The target was the molybdopterin synthase sulfur carrier subunit from a Rhodospirillaceae bacterium, possibly shown as a single domain. Proteins of this family are small and carry sulfur for molybdenum cofactor synthesis. The structures described here were computed models, and the binding outcomes were likewise predictions, with no measured affinities behind them.

Target sequence: MIKPKVRVVLANSLSRQYTGGKTDFEIEATRVRDILKALQGMFPGIREHLEEETAVSIDGMIYDDAYLQEVTASAEVFFIPKLDAG

The binder was a nanobody, a single antibody domain that reads its target mainly through three loops, CDR1 to CDR3. Residues in both chains are numbered sequentially.

Starting design: QVQLQESGGGLVQAGGSLRLTCALSERNVIIFVMGWFRQPPGKEREFVASLSVTLGITHYTDSVKGRFTISRDNAENTLYLQMNSLKTEDTAVYYCAALVRPLSQPEGVDMYWGQGTQVTVSS

Here is the predicted structure of the unmutated complex.
Amino acid sequence: MIKPKVRVVLANSLSRQYTGGKTDFEIEATRVRDILKALQGMFPGIREHLEEETAVSIDGMIYDDAYLQEVTASAEVFFIPKLDAG
Amino acid sequence: QVQLQESGGGLVQAGGSLRLTCALSERNVIIFVMGWFRQPPGKEREFVASLSVTLGITHYTDSVKGRFTISRDNAENTLYLQMNSLKTEDTAVYYCAALVRPLSQPEGVDMYWGQGTQVTVSS
């Protein structure tokens, strides 16, 4: 019944802008969209930024569009700003 | 200051091999993930391979599985990409990326990119 908790870490720029400096979260989720919904509930405005301006790392795999990706218990999920190469 | 520098690119015949190296300039970092991306001519940058340092897990895009091997020197913050059985479609600028927390920062994470190294595979 209880969704697994996953570790979520935000890049410093995101935490400064939206969360008052908090970077690390445990969030009940089975998909990235569950994480987005939870973060939006806590920090209005963050979801649109995460969807449009960030890449997501899940257990070391890096996704440009991770909205529907599944996450598991003990997953490490990082939200980081998208940067152009070079 | 965190900087990544790729090397090892060049011109090679199809079927040949190259080894790319990525050196991280700053030693006072926590490294979470390192990886390789590439940008073929006229196309968007695409994922090639990654290594989760914290979990010890590697990932590869399907087109390079069995041909490319990602590895890291644990002592030197250096990432490698061994590229074997190269094909003309592997021609691209290859970029190193790292997801790190500099020890000067108490929390958070940032992603850094290198400037790229050209790999050209001729038939």

In the model, this design sat across a patch that was greasy in the middle and polar at its edges. In CDR3, binder L99, V109 and M111 lay along target V9, F78 and I80, while Q105 hydrogen-bonded to target N12 and E107 touched target T23. From CDR1, F32 covered target F78 and V33 met target G60. CDR2 worked the polar side: S50 and H59 hydrogen-bonded to the backbone of target G60 and D59 respectively, T54 hydrogen-bonded to target E76, and L55 leaned on D59 and E76. Framework residues F37, F47 and W113 added contacts with target I62, M61 and L83. One feature looked awkward: binder R101 lay near target R7, which carries the same charge.

## S52N and I57K

The predicted outcome of S52N and I57K, both in CDR2, for engagement of the target was a loss. In the starting design, S52 made slight contact with target D59 and G60, and I57 only grazed D59. The model gave no trustworthy placement for the variant, so its new contacts could not be read. A lysine near an acidic residue might have been expected to help, and the contacts did not explain why the pair fell short. The starting design remained the incumbent.

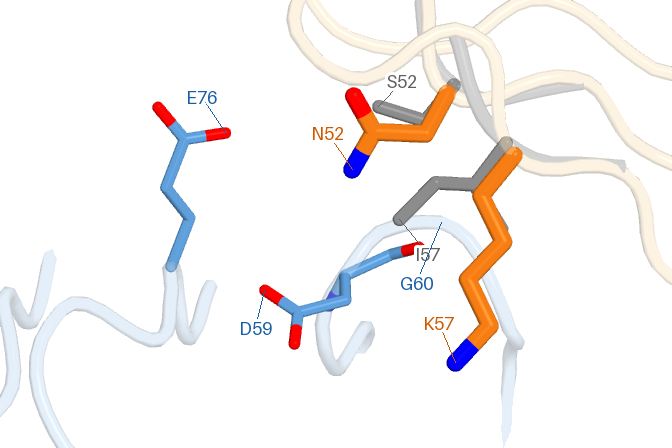
Close-up of S52N and I57K near target D59, G60 and E76, with the old side chains in gray, the new ones in orange and the target's residues in blue. Throughout, dashed lines are the polar contacts of just the one model drawn; the text counts only contacts that most of the models share.

## H59L and V109E

Predicted engagement of the target by the H59L and V109E variant waned severely. In the incumbent, H59 of CDR2 hydrogen-bonded to the backbone of target D59 and rested on G60 and M61, while V109 of CDR3 lay against target V9 and F78. No reliable pose was obtained for the variant. A likely reason is that leucine could not replace the histidine's hydrogen bond, and that glutamate brought a negative charge to a greasy contact. The two effects could not be separated, and neither edit was kept.

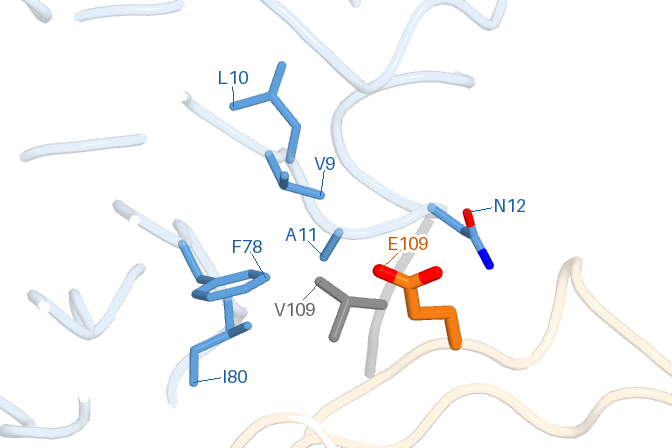
Close-up of V109E, laid onto the earlier design's pose, near target V9, L10, A11, N12, F78 and I80.

## V33T and I57V

With V33T in CDR1 and I57V in CDR2 introduced into the binder, binding to the target was predicted to weaken. The contacts hardly changed: T33 still met target G60, as V33 had, and V57 still only grazed target D59. Threonine is close to valine in size but more polar, and valine is slightly smaller than isoleucine. Nothing in the listed contacts accounted for the loss, and the incumbent stood.

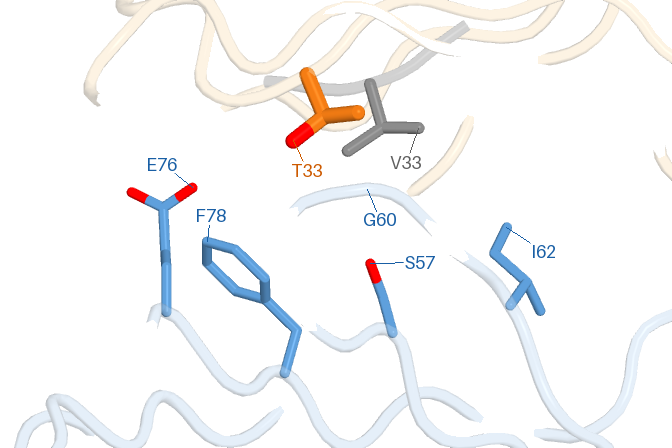
Close-up of V33T near target S57, G60, I62, E76 and F78.

## L55R and E107H

After L55R in CDR2 and E107H in CDR3, the predicted affinity for the target was higher. L55 had leaned on target D59 and E76. R55 kept those contacts, and added a salt bridge with D59 and a hydrogen bond to the backbone of S74. E107 had lain against target T23, whereas H107 made only light contact with T23 and N12. F37 lost its contact with target I62. The arginine's positive charge beside two acidic residues probably contributed, though the pair was not tested separately. Both edits were carried forward in the new incumbent.

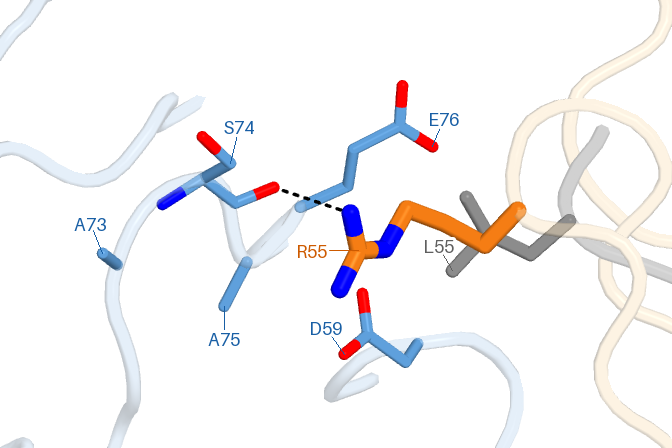
Close-up of L55R near target D59, A73, S74, A75 and E76.

## L99I and M111F

Versus the incumbent, the L99I and M111F variant, with both edits in CDR3, was probably the stronger binder by prediction. I99 kept the contacts L99 had made with target F78 and I80. M111 had touched only I80, whereas F111 reached both I80 and L83. F37 also regained target I62, and Q105 hydrogen-bonded to N12. The larger aromatic side chain may have covered more of the greasy surface, but the gain belonged to the pair. Both edits entered the incumbent.

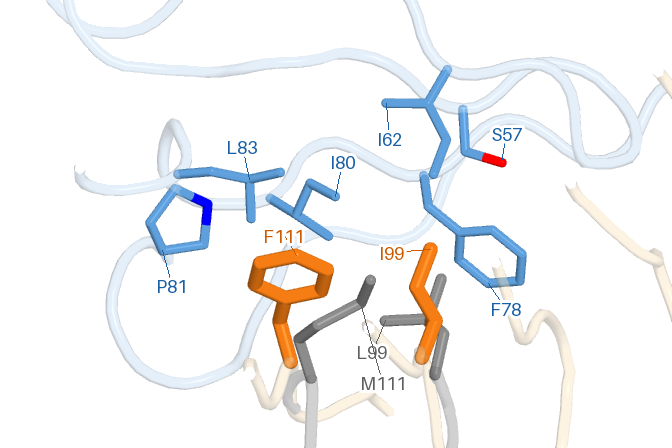
Close-up of L99I and M111F near target S57, I62, F78, I80, P81 and L83.

## F32S, V33L and S52W

The predicted engagement of the F32S, V33L and S52W variant with the target faded sharply. In CDR1, S32 kept only a trace of F32's contact with target F78, while L33 touched I62 as well as G60. In CDR2, W52 lay fully against target D59 and G60, where S52 had made slight contact. Meanwhile R55 lost its salt bridge with D59, and T54 its hydrogen bond to E76. The bulky tryptophan may have disturbed these polar contacts, but three simultaneous edits left the cause open. The incumbent was unchanged.

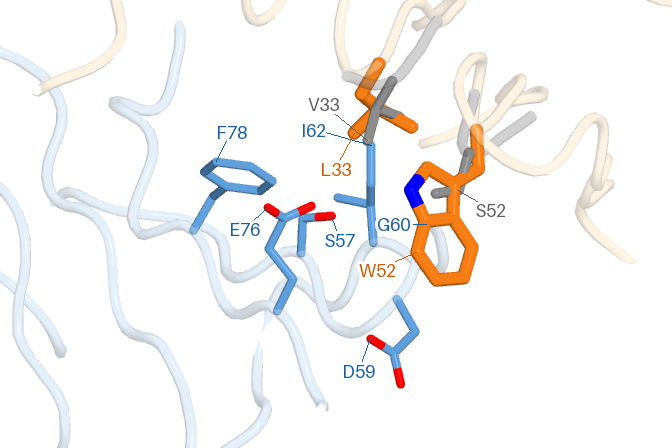
Close-up of V33L and S52W near target S57, D59, G60, I62, E76 and F78.

## I99V and Q105Y

The predicted outcome of I99V and Q105Y, both in CDR3, for engagement of the target was essentially no change. V99 still lay on target F78 and I80, as I99 had. Q105 had hydrogen-bonded to target N12, and Y105 rested against the same residue instead, while the backbone of H107 gained a hydrogen bond to N12. The preserved greasy contact and the continued use of N12 were consistent with a neutral result. The edits were not adopted.

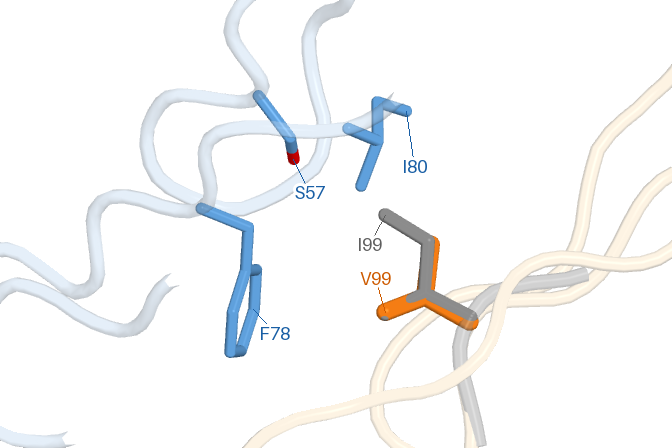
Close-up of I99V near target S57, F78 and I80.

## F32R and V109N

Predicted engagement of the target by the F32R and V109N variant waned markedly. In CDR1, R32 still touched target F78 and formed a salt bridge with E76, but it also came close to the like-charged R7. In CDR3, N109 stayed against target V9 and F78, yet the backbone hydrogen bonds from position 109 to N12 disappeared. R101 lost its salt bridge with target D24, and G108 its backbone hydrogen bond there. Placing polar side chains on greasy ground probably cost more than the new salt bridge returned. The incumbent stayed.

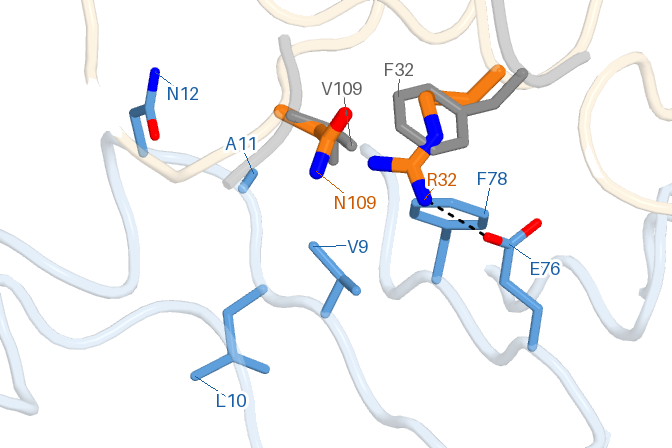
Close-up of V109N and F32R near target V9, L10, A11, N12, E76 and F78.

## S52Q, I57R and P102Y

With S52Q and I57R in CDR2 and P102Y in CDR3 introduced into the binder, binding to the target was predicted to improve. Q52 hydrogen-bonded to target D59 and E76 and lay against D59 and G60, where S52 had made slight contact. R57 formed a salt bridge with D59, which I57 had only grazed. Position 102 had no steady target contact before or after. Some of R55's contacts with D59 and E76 were lost, as was H59's bond to the backbone of M61. Better matching of the acidic edge is the likeliest reason, with no single edit isolated. All three were carried forward.

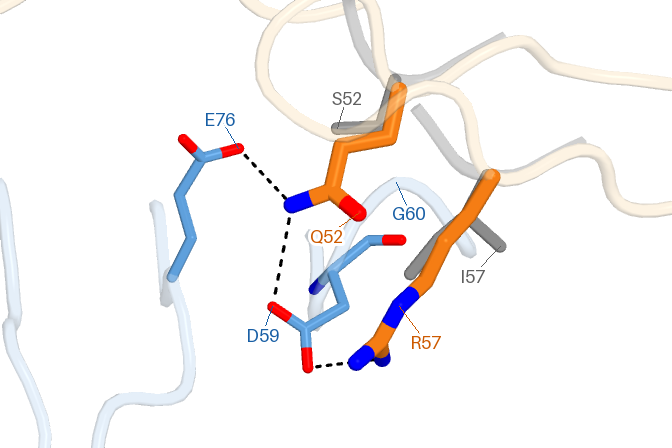
Close-up of S52Q and I57R near target D59, G60 and E76.

## T58E and S104Y

After T58E in CDR2 and S104Y in CDR3, the predicted affinity for the target was about the same. Neither T58 nor S104 had a steady contact with the target, and neither replacement gained one. Even a new negative charge and a large aromatic ring mattered little here, presumably because both lay away from the interface. The incumbent was retained.

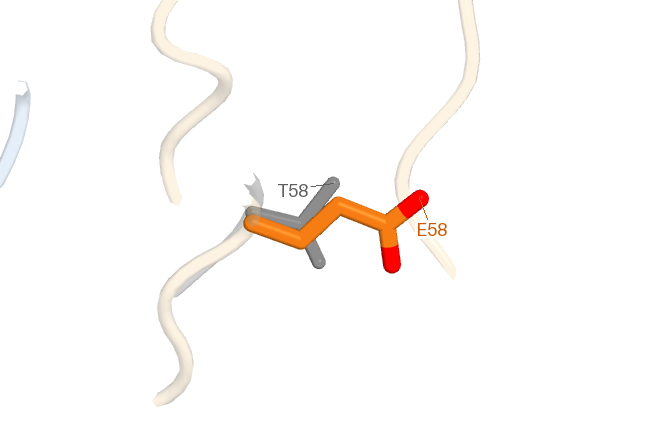
Close-up of T58E, with no target residue close enough to be drawn.

## S50W and H107T

Versus the incumbent, the S50W and H107T variant was by prediction probably much the weaker binder. In CDR2, S50 had hydrogen-bonded to the backbone of target G60. W50 lost that bond and lay against G60 and M61. In CDR3, H107 had only lightly touched N12, T23 and D24, while T107 hydrogen-bonded to T23 and rested on D24. The improved contacts at 107 did not rescue the variant. A large ring replacing a small polar residue at position 50 may have been the problem, though this was not isolated. Neither edit was kept.

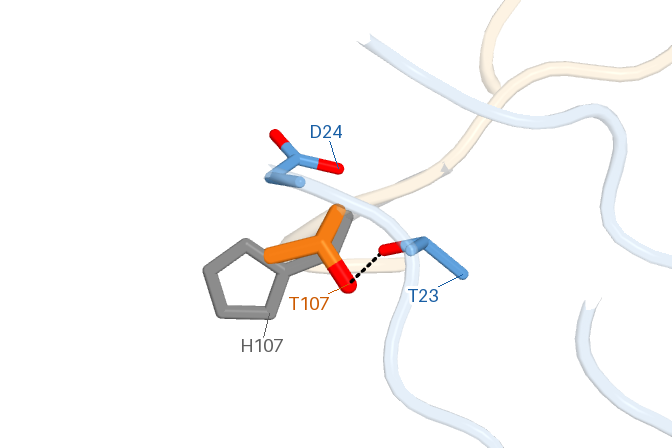
Close-up of H107T near target T23 and D24.

## G108P and F111A

The predicted engagement of the G108P and F111A variant with the target remained about steady. Both positions lay in CDR3. G108 had made backbone hydrogen bonds to target T23 and D24, whereas P108 rested against N12. A111 kept contact with I80 but lost L83. Hydrogen bonds to N12 from Q105, D110 and the backbone of V109 also went, while R101 gained one to T23. So many losses would suggest weaker binding, and the contacts did not explain the neutral prediction. The incumbent stood.

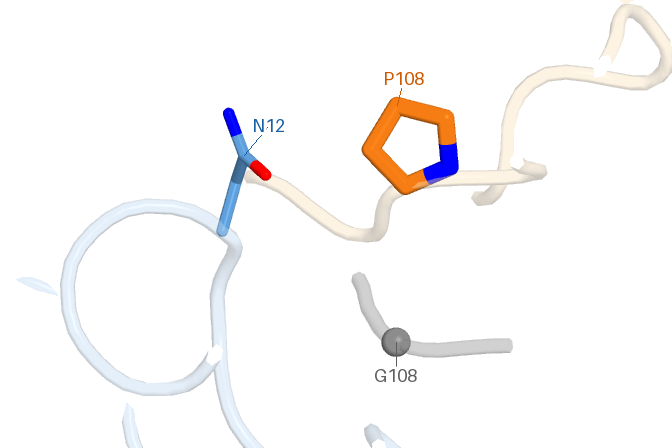
Close-up of G108P near target N12, with the old binder laid onto the new pose.

## R55L and F111M

The predicted outcome of R55L in CDR2 and F111M in CDR3 for engagement of the target was a loss. R55 had held a salt bridge with target D59 and a hydrogen bond to the backbone of S74, and L55 made no steady contact. M111 kept I80 but gave up L83. New contacts, including T54 against E76, did not compensate. Loss of the arginine's charge opposite D59 is a plausible contributor, though the paired edits shared the result. The incumbent was unchanged.

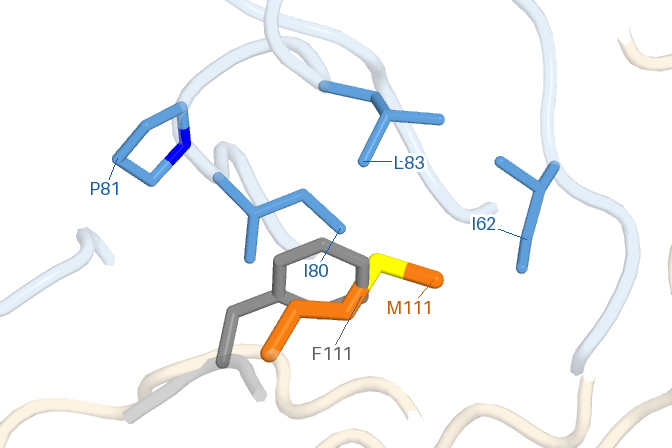
Close-up of F111M near target I62, I80, P81 and L83.

## V33M and T54R

Predicted engagement of the target by the V33M and T54R variant waned. In CDR1, M33 moved its contact from target G60 to I62. In CDR2, T54 had hydrogen-bonded to target E76, and R54 formed a salt bridge with it instead. Q52 lost its contact with G60. The added charge pairing was therefore not enough, and one possible reason is that the longer methionine suited the space near G60 less well than valine. The edits were dropped.

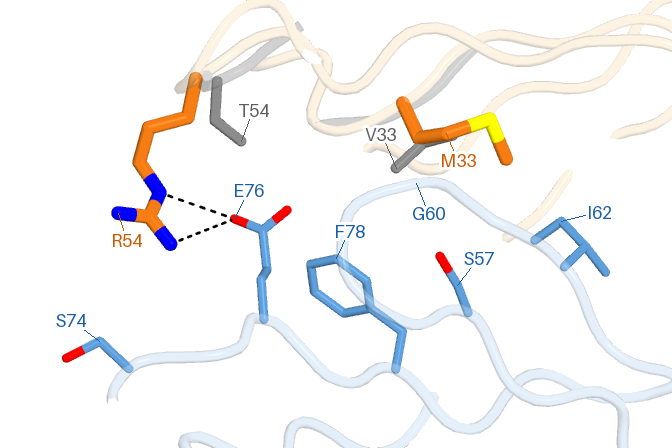
Close-up of V33M and T54R near target S57, G60, I62, S74, E76 and F78.

## S50Y, R55L and F111Y

With S50Y and R55L in CDR2 and F111Y in CDR3 introduced into the binder, binding to the target was predicted to weaken greatly. The incumbent used S50 to hydrogen-bond to the backbone of target G60, R55 to pair with D59 and reach the backbone of S74, and F111 to cover I80 and L83. No dependable placement emerged for the variant, so the fate of each contact was unknown. Removing the charge at position 55 probably hurt, but the result belonged to all three edits. The incumbent remained.

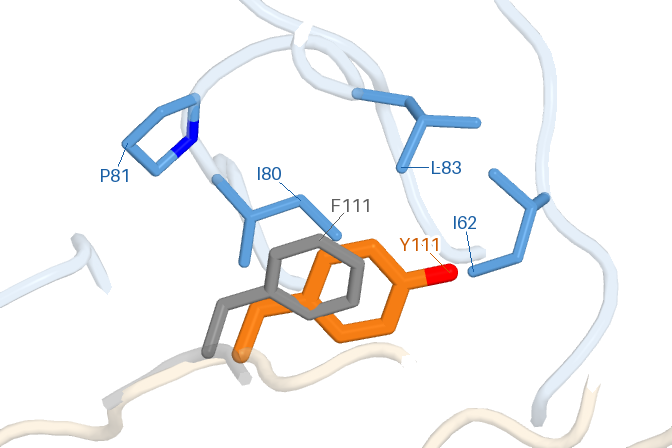
Close-up of F111Y near target I62, I80, P81 and L83.

## R55Y and R101P

After R55Y in CDR2 and R101P in CDR3, the predicted affinity for the target was far lower. R55 had paired with target D59 and R101 with D24, although R101 also sat near R7. Neither Y55 nor P101 made a steady contact. Y102 and P106 gained contacts with N12, but T54 lost its hydrogen bond to E76 and Q105 its bond to N12. The loss of two positive charges from acidic partners offers a reasonable explanation. Neither edit was adopted.

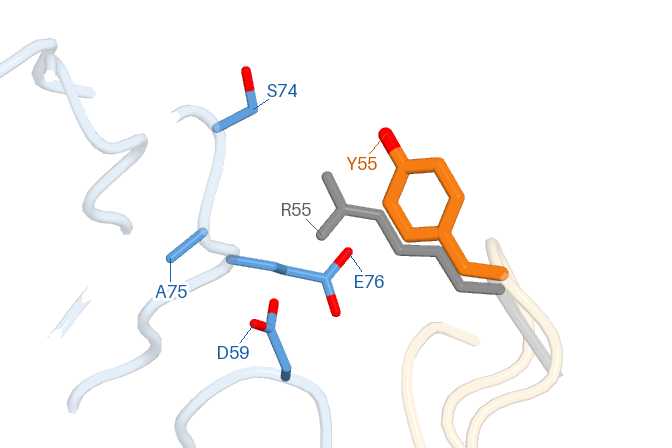
Close-up of R55Y near target D59, S74, A75 and E76.

## S50V and R101G

Versus the incumbent, the S50V and R101G variant was by prediction probably much the weaker binder. V50 in CDR2 still touched target G60 but lost S50's hydrogen bond to its backbone. G101 in CDR3 had no side chain with which to pair with D24, and made no steady contact. H59 also lost G60, and Q105 lost its bond to N12. The missing polar and charged partners probably mattered together. The incumbent was kept.

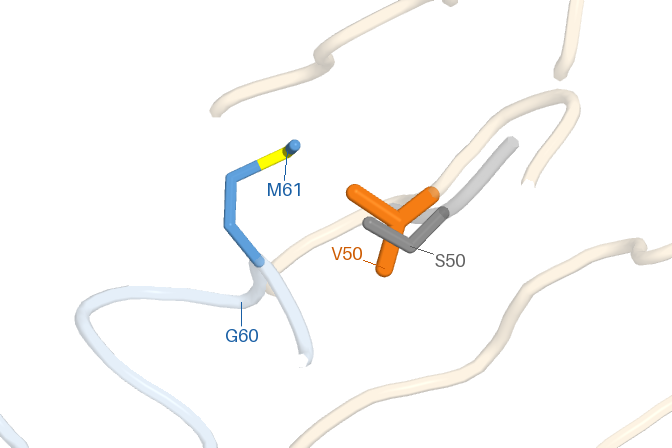
Close-up of S50V near target G60 and M61.

## H59V and H107Q

The predicted engagement of the H59V and H107Q variant with the target faded strongly. In CDR2, V59 kept target M61 but lost H59's contact with G60 and its hydrogen bond to the backbone of D59. In CDR3, Q107 hydrogen-bonded to T23 and lay against it, a fuller contact than H107 had made. Q52 lost G60. Valine's inability to replace the histidine's hydrogen bond is the likelier weakness, although the edits were not separated. The incumbent stood.

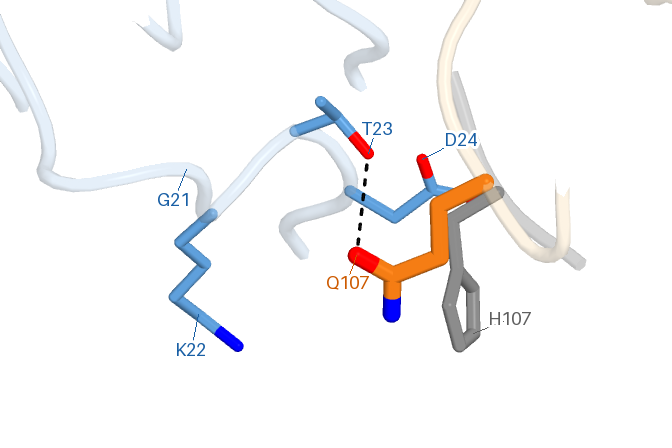
Close-up of H107Q near target G21, K22, T23 and D24.

## V33T, V109L and F111I

The predicted outcome of V33T in CDR1 with V109L and F111I in CDR3 for engagement of the target was a large loss. T33 still met target G60. L109 still lay on V9 and F78, but its backbone bonding moved from N12 to L10. I111 kept I80 and lost L83, as did F37. Q105 and the backbone of G108 lost hydrogen bonds to N12 and D24. The larger leucine may have shifted the loop, but the contacts could not assign the blame. The incumbent was unchanged.

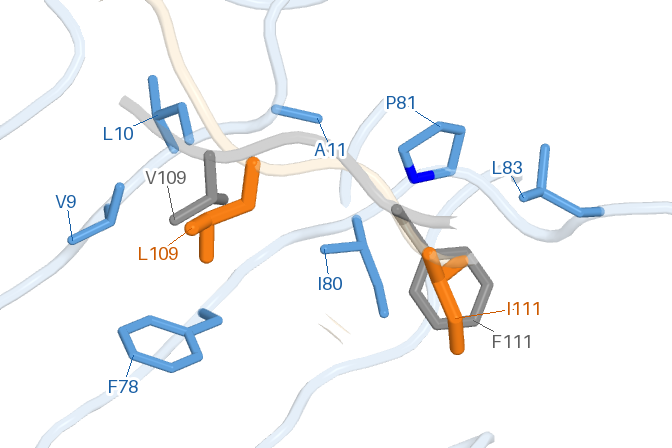
Close-up of V109L and F111I near target V9, L10, A11, F78, I80, P81 and L83.

## The resulting design and its lessons

The overall best was the variant carrying L55R, E107H, L99I, M111F, S52Q, I57R and P102Y, predicted to bind far better than the starting design.

Final design: QVQLQESGGGLVQAGGSLRLTCALSERNVIIFVMGWFRQPPGKEREFVASLQVTRGRTHYTDSVKGRFTISRDNAENTLYLQMNSLKTEDTAVYYCAAIVRYLSQPHGVDFYWGQGTQVTVSS

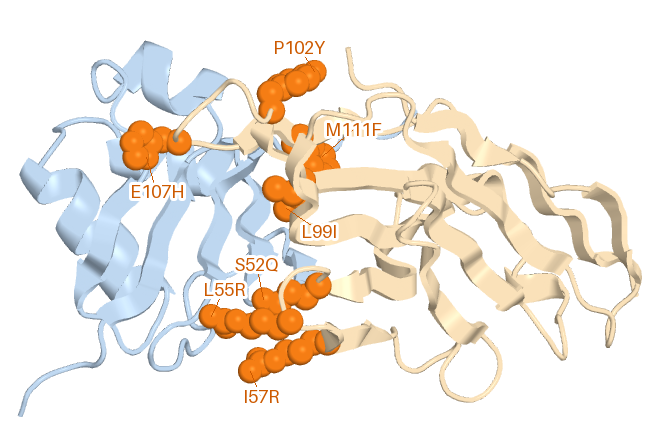
The whole final complex, with the target in pale blue, the binder in pale orange and the side chains that differ from the start as orange spheres.

The predictions favored a binder that matched this target's two characters. Against acidic D59 and E76, CDR2 did best with long polar or positive side chains: Q52, R55 and R57. Charge alone was no guarantee, since I57K and T54R both appeared in losing variants. S50 and H59 were best left alone. Every replacement there, whether bulky or greasy, accompanied a large predicted loss, though always alongside other edits.

Over V9, F78 and I80, the predictions favored greasy side chains: F32, V109 and either isoleucine or valine at 99. Polar or charged replacements at 32 and 109 came with large losses, and even V109L did so in company. V33 was never improved upon. F111 formed part of a gain, yet alanine was tolerated there in one pairing, so its importance remained uncertain.

R101, opposite D24, also seemed worth keeping, as both variants without it fell far behind. Positions 58 and 104, which lay off the interface, offered little leverage. Because every trial combined edits, these remained leanings of the model rather than proven rules.